Recognition of a loop surface on a C39 family peptidase

A phenylalanine projects from a loop of the target, a peptidase C39 family protein from Tenacibaculum, with an asparagine beside it and a tyrosine on a nearby strand. An 81-residue minibinder meets this site with its first two helices. All the complexes described here are predicted, and every outcome is computed from them rather than measured.

Target sequence: MDSLRKHRENEESKEFAETQSITFIPQPFNSMLCGQACLAMIMGKTINEICKDLGKDWSTCIQSDIMPFLNRNGYKTRLIKGVDIDFDEVPNSSIIRIAYPNEKAHFIIKSETKYIDPDYGIIQEVKANRKITHYLTYAKKTQ

Starting binder: NKLTFDETLTILMNEFRARALAAGETELFIEVYDIAKAFLRNGDTDMARLYRPLEAIAAKYPGSEAMDIFLAKVREAVRNQ

The predicted pose of the binder on its target:
Amino acid sequence: MDSLRKHRENEESKEFAETQSITFIPQPFNSMLCGQACLAMIMGKTINEICKDLGKDWSTCIQSDIMPFLNRNGYKTRLIKGVDIDFDEVPNSSIIRIAYPNEKAHFIIKSETKYIDPDYGIIQEVKANRKITHYLTYAKKTQ
Amino acid sequence: NKLTFDETLTILMNEFRARALAAGETELFIEVYDIAKAFLRNGDTDMARLYRPLEAIAAKYPGSEAMDIFLAKVREAVRNQ
């Protein structure tokens, strides 16, 4: 067994952040802070701290707000945009943007094969009439 | 100053979520949440009209302390509107 190959594989595995344990942080009822709540849960901060650091206490955009914020805070991210994305296709450690007719888009987290919704809490499945428009994988960079 | 319908509902829903989820009553919470969101979406500010479907949901989940407290607070809000 090549010990140098085993060592490099271990370092590459460390570059993928460990699956984070997420503590649920609800957004205030009927707020526009679902993106900030997702960031708060990922980063272990309060929603107010995220709003302050982001400079935004209103609805966020996954590409122009959420992704750059994670990137500048030590996360490696990848944004996937598309149609007909199945929830099962989304990897763990992702922020998911969902939309459905007559309502604004909403953000949830997929973690440990469950969904964490800033409105509903930890759920096993999302309502069938909601469609994924984007998902953003995130992984904390190791030092 | 007296709280608006939206402000009152927000306070009650935040408190209810905390109690219901701590008790593992996710299905109950989802049903109540969906009713509350429908009222806000439709601009319906009548607490008495809100109480009726909540009472029907409560009948499906007998013994929920979270729901009992929530309904009592909604009844108080009806009396104060």

At the outset, binder residues Leu9, Thr10 and Met13 of helix 1 and Tyr33, Ala36, Lys37 and Leu40 of helix 2 surround target Phe29. The binder has a Phe29 of its own, which lies with its Ile30 against target Tyr120. Each design applies its swaps to the binder of the best design so far.

1. The swap D6E, in helix 1, scores above the starting design. Binder Asp6 has no steady contact with the target, whereas Glu6 hydrogen-bonds to target Asn30. The extra methylene group plausibly supplies the reach, although the bond need not be the whole reason for the gain. Glu6 is carried forward.

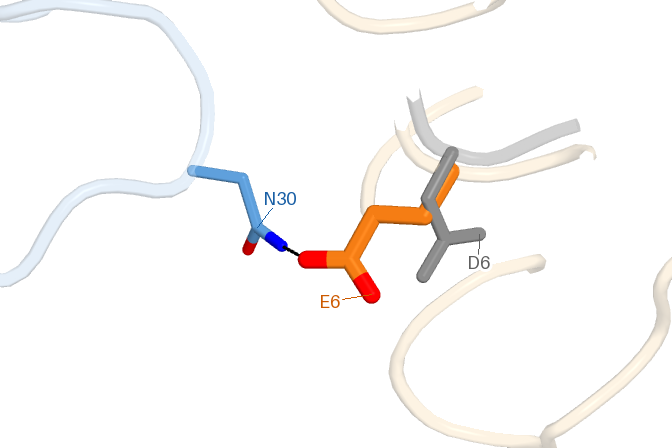
D6E beside target Asn30, with the old side chain in gray, the new one in orange and the target in blue. Only one of the repeated predictions is pictured each time, with dashes for its possible hydrogen bonds; a bond that most other predictions lack is treated as absent in the text.

2. With L9V, the design scores far below the best so far. Valine touches target Phe29 as leucine does, but binder Lys37 loses its hydrogen bond to target Asn30. A shorter, beta-branched side chain may fill this space less well and is less suited to a helix. Leu9 stays.

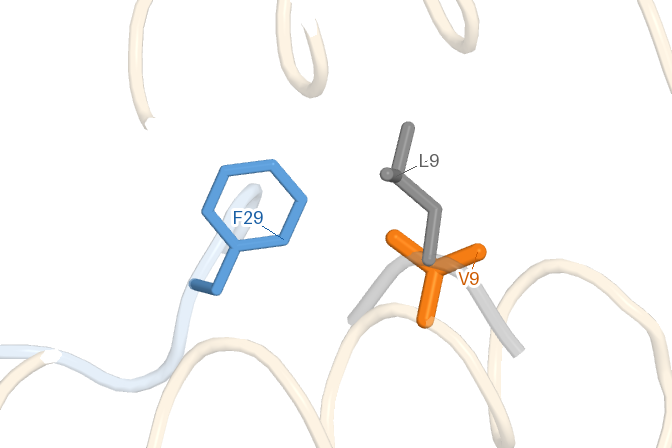
L9V with target Phe29.

3. L9F, at the same position, is inferior by the score. The new ring also rests against target Phe29, while binder Lys37 trades its bond to target Asn30 for a salt bridge with target Asp119. Since both a smaller and a larger hydrophobic residue fall short, the shape of leucine seems to matter, and it is retained.

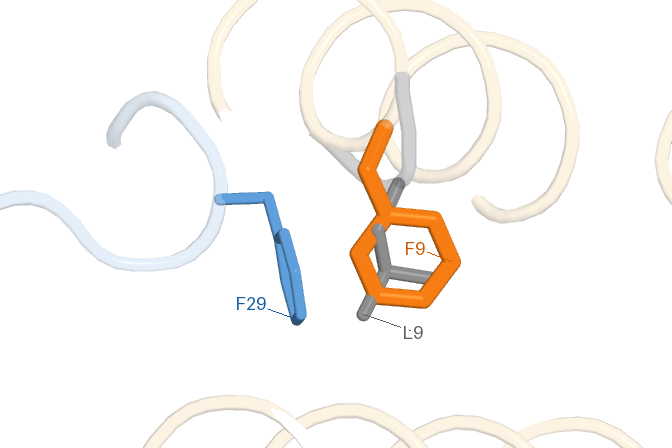
L9F with target Phe29.

4. N14I, in helix 1, scores far below the best design so far. Binder Asn14 hydrogen-bonds to the backbone of target Phe29, which the hydrocarbon side chain of isoleucine cannot do. The variant cannot be placed on the target with confidence, so its contacts are unknown, but the missing bond is a likely cause. Asn14 stays.

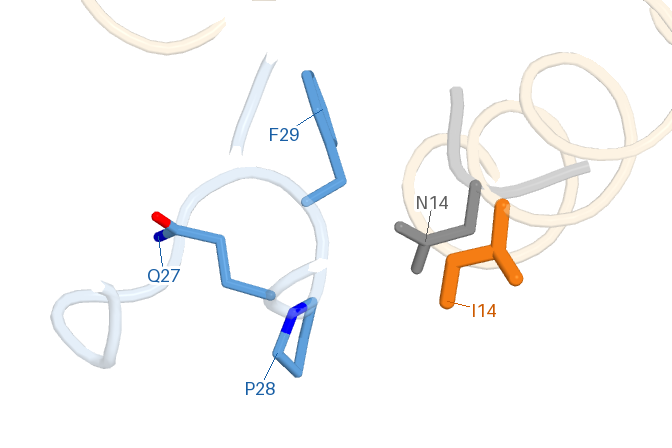
N14I with target Gln27, Pro28 and Phe29.

5. The swap F29V, in binder helix 2, is far superior by the score. Valine keeps the contact with target Tyr120, and the surroundings rearrange. Binder Arg17 and Lys37 form salt bridges with target Asp119, and binder Leu21 reaches Tyr120. In exchange, binder Arg17 leaves target Pro26, and binder Tyr33 and Asp34 lose their hydrogen bonds to Asp119 and Tyr120, respectively. Removing the bulky phenyl ring may let the helices settle more favorably. Val29 is carried forward.

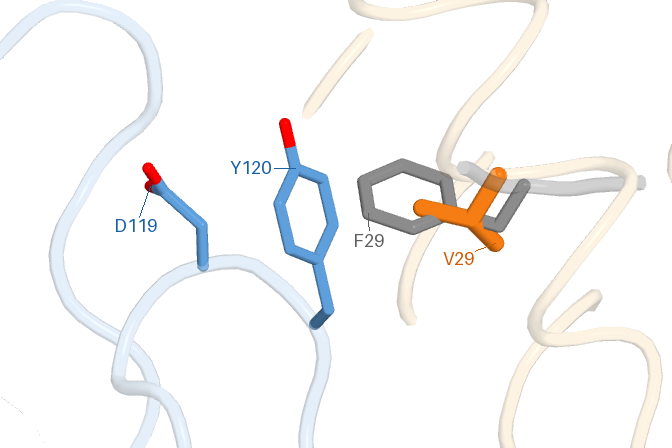
The binder swap F29V with target Asp119 and Tyr120.

6. T10A, in helix 1, scores level with the best design so far. Binder Thr10 lies against target Phe29, and the smaller alanine only grazes it. This part of the enclosure around the ring apparently contributes little. The swap is not adopted.

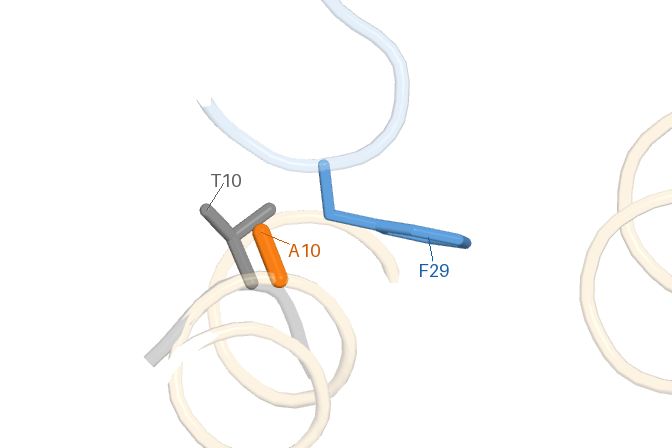
T10A with target Phe29.

7. A design with L40F, in helix 2, scores below the best so far. Both side chains contact target Phe29 and Asn30, but binder Val29 now loses touch with target Tyr120. The larger, more rigid ring may displace the helix enough to loosen a contact three turns away. Leu40 is kept.

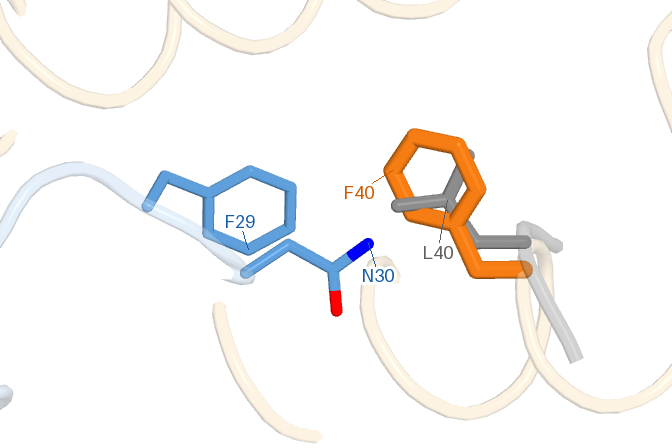
L40F with target Phe29 and Asn30.

8. Together, L21Q in helix 1 and K37N in helix 2 are far inferior by the score. Binder Gln21 keeps leucine's contact with target Phe24 but not with Tyr120. The short, neutral Asn37 cannot replace lysine's salt bridge to target Asp119 and only brushes target Phe29. Binder Arg17 also loses its salt bridge and backbone bond to Asp119, though it regains target Pro26. Leaving the aspartate without either positive partner may be costly, but neither swap can be blamed separately. Both are dropped.

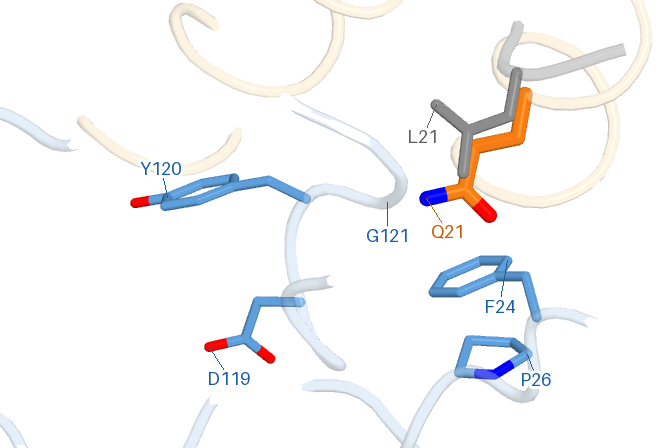
L21Q with target Phe24, Pro26, Asp119, Tyr120 and Gly121.

9. The pair R17V and D34Y scores far below the best design so far. In helix 1, binder Arg17 hydrogen-bonds to the backbone of target Gln27 and Asp119 and pairs with the Asp119 carboxylate; valine does none of this and scarcely reaches target Pro26. In helix 2, Tyr34 lies against target Tyr120, where Asp34 only grazes target Lys127. The binder shifts, and its Leu21 moves from target Phe24 and Tyr120 to Pro26. Loss of the arginine network is a plausible cause, though the tyrosine may contribute. Neither swap is kept.

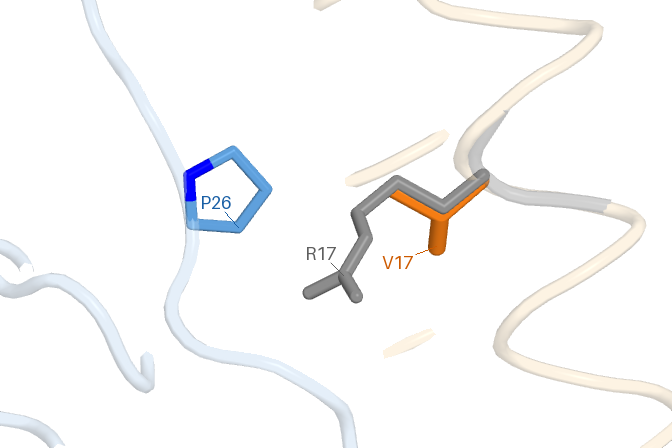
R17V with target Pro26, the old binder laid onto the new pose.

10. Combining L21Y with L40K gives a design far inferior by the score. Binder Tyr21 touches target Phe24 and Gly121 in place of Phe24 and Tyr120. Binder Lys40 keeps leucine's contacts with target Phe29 and Asn30, but brings a charge to a largely nonpolar patch. Among other changes, binder Arg17 loses its salt bridge to target Asp119. Either the added bulk or the charge could be responsible, and both leucines stay.

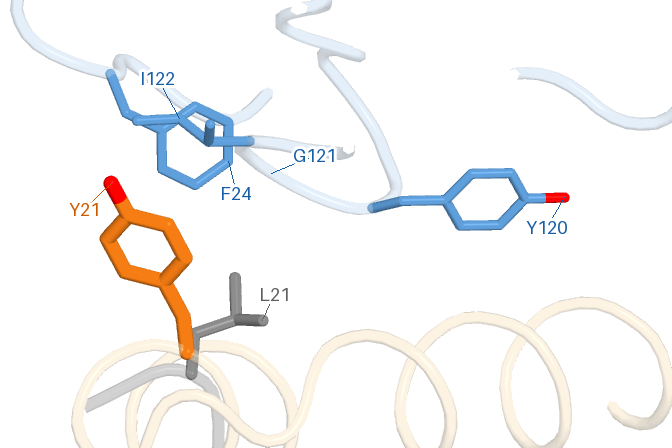
L21Y with target Phe24, Tyr120, Gly121 and Ile122.

11. Y33F in helix 2, together with V78A in helix 4, scores above the best design so far. Binder Phe33 keeps tyrosine's contacts with target Phe29, Asp119 and Tyr120, and the discarded hydroxyl has had no hydrogen bond to the target since design 5. Binder Asp34 and Lys37 gain hydrogen bonds to Tyr120, and Arg17 returns to target Pro26. Binder position 78 has no steady target contact before or after. Shedding an unpaired hydroxyl may help, but an indirect effect of Ala78 cannot be excluded. Both swaps are carried forward.

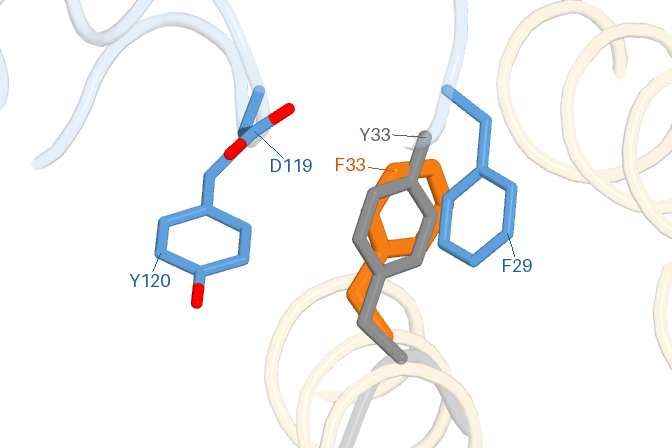
Y33F with target Phe29, Asp119 and Tyr120.

12. N14D makes no clear difference to the score. Binder Asp14 preserves the hydrogen bond to the backbone of target Phe29, although binder Thr10 slips off that residue. Asparagine and aspartate each offer an oxygen at the same reach, which suggests that the bond is accepted from a backbone NH. Asn14 remains.

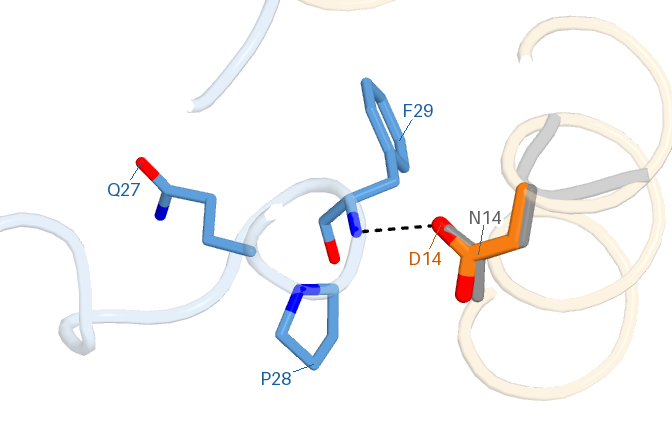
N14D with target Gln27, Pro28 and Phe29.

13. With L21S, the design scores about even with the best so far. Binder Leu21 lies against target Phe24 and Tyr120, while serine makes only a glancing contact with Phe24. This hydrophobic contact therefore seems dispensable, and its weakening alone is unlikely to explain design 8 or 10. Leu21 is left in place.

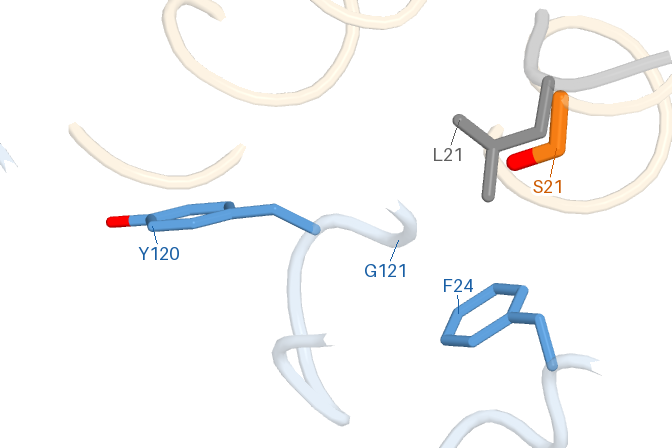
L21S with target Phe24, Tyr120 and Gly121.

14. The swap E6I is neither superior nor inferior by the score. Isoleucine gives up the hydrogen bond from binder Glu6 to target Asn30 and hardly touches that residue. The gain in design 1 may thus owe more to removing aspartate, a poor helix former, than to making the bond. Glu6 stays.

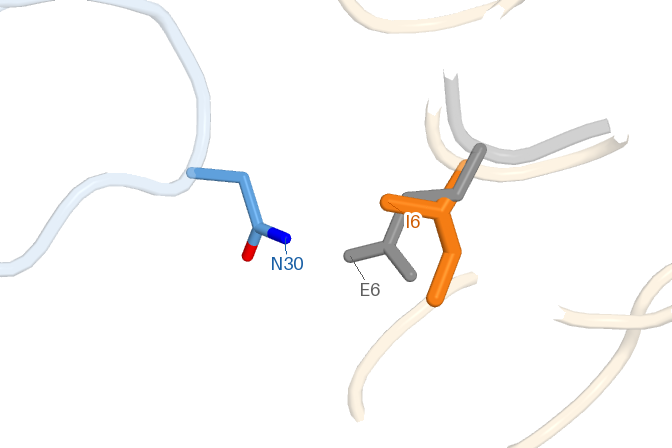
E6I with target Asn30.

15. R41Y, in helix 2, scores on a par with the best design so far. Binder Arg41 lies along target Glu103 and forms a salt bridge with it, whereas tyrosine merely skims target Asn102. Ion pairs at the rim of an interface compete with water and often add little, as may be the case here. Arg41 is retained.

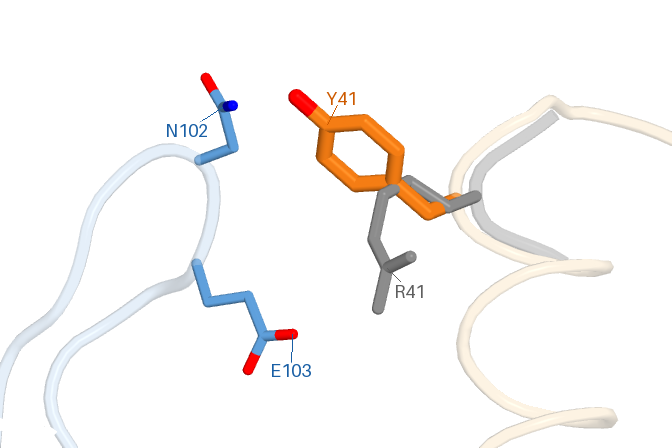
R41Y with target Asn102 and Glu103.

16. F33H is inferior by the score. Binder His33 still touches target Phe29 and Tyr120, but loses Asp119. Binder Arg17 also leaves target Pro26, and binder Asp34 loses its bond to Tyr120. A smaller, more polar ring probably fits less well between the two target aromatics. Phe33 stays.

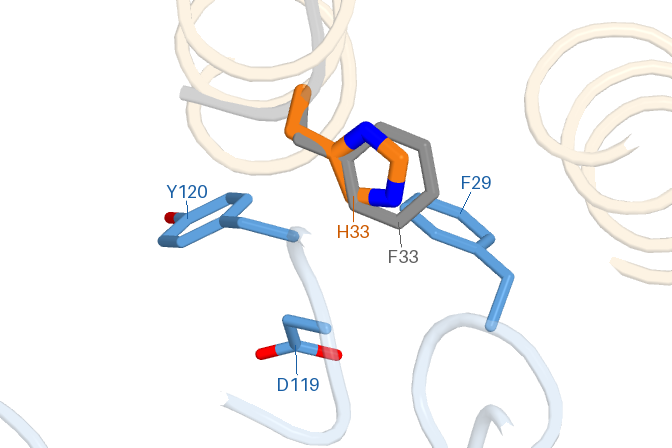
F33H with target Phe29, Asp119 and Tyr120.

17. A design carrying N14L scores far below the best so far. Leucine rests on target Pro28 in place of bonding to the backbone of target Phe29, and binder Val29 and Asp34 lose their contacts with target Tyr120. With isoleucine also costly and aspartate tolerated, binder position 14 appears to need a hydrogen-bonding side chain. Asn14 is kept.

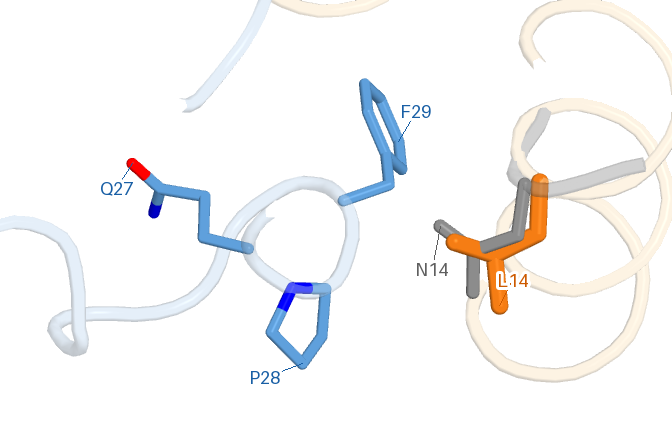
N14L with target Gln27, Pro28 and Phe29.

18. L9D scores below the best design so far. Binder Asp9 makes no steady target contact, so target Phe29 loses this neighbor and binder Thr10 as well, though binder Lys37 moves against it. A short, charged side chain is presumably a poor substitute for leucine beside a phenyl ring. Leu9 remains.

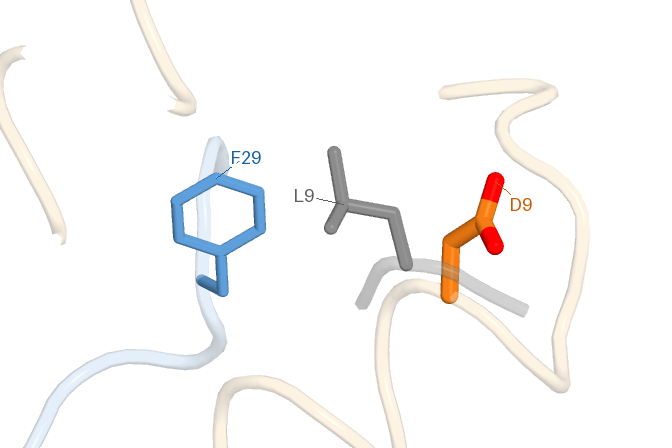
L9D with target Phe29.

19. V29H leaves the score essentially unchanged. Binder His29 keeps the contact with target Tyr120 and adds a hydrogen bond to its backbone. Binder Lys37 exchanges its salt bridge with target Asp119 for contacts with target Phe29 and Asn30, and binder Arg17 loses its bond to the Asp119 backbone. Gains and losses may cancel, and a ring smaller and more polar than phenyl is evidently tolerated. Val29 stays.

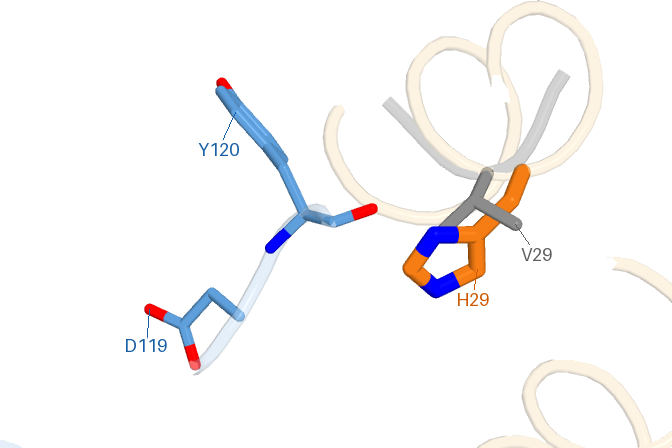
V29H with target Asp119 and Tyr120.

The best overall is design 11, which carries D6E, F29V, Y33F and V78A. It scores far above the starting design, and its interface is predicted with confidence.

Final binder: NKLTFEETLTILMNEFRARALAAGETELVIEVFDIAKAFLRNGDTDMARLYRPLEAIAAKYPGSEAMDIFLAKVREAARNQ

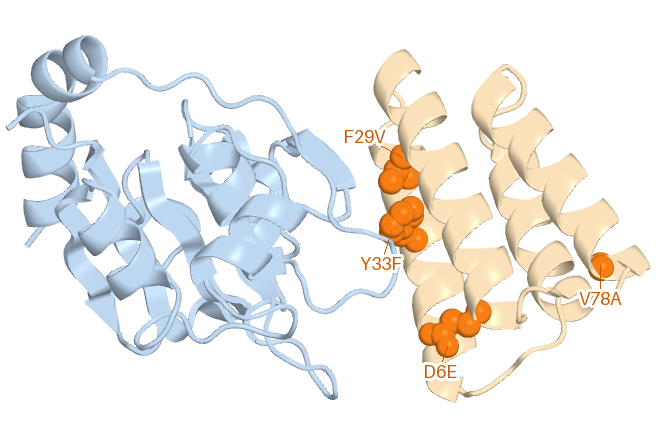
The whole final complex, with the target in pale blue, the binder in pale orange and the side chains that differ from the start as orange spheres.

The predictions favor a binder that encloses target Phe29 in well-fitted nonpolar side chains. Leucine is preferred at binder positions 9 and 40, and phenylalanine at 33, where it spans target Phe29 and Tyr120. Binder Met13 and Ala36 complete the enclosure but are not varied. Against target Tyr120, binder position 29 does best with valine or histidine.

Among polar contacts, the predictions favor asparagine or aspartate at binder position 14, bonded to the backbone of target Phe29. They also support keeping binder Arg17 against the backbone of target Gln27 and Asp119, and Lys37 near Asp119, although these two are only ever replaced alongside another swap. There is more freedom at the margins, where the binder accepts isoleucine at 6, alanine at 10, serine at 21 or tyrosine at 41.

The choices that the predictions disfavor in the binder are an aliphatic side chain at 14; valine, phenylalanine or aspartate at 9; phenylalanine at 29 or 40; and histidine at 33.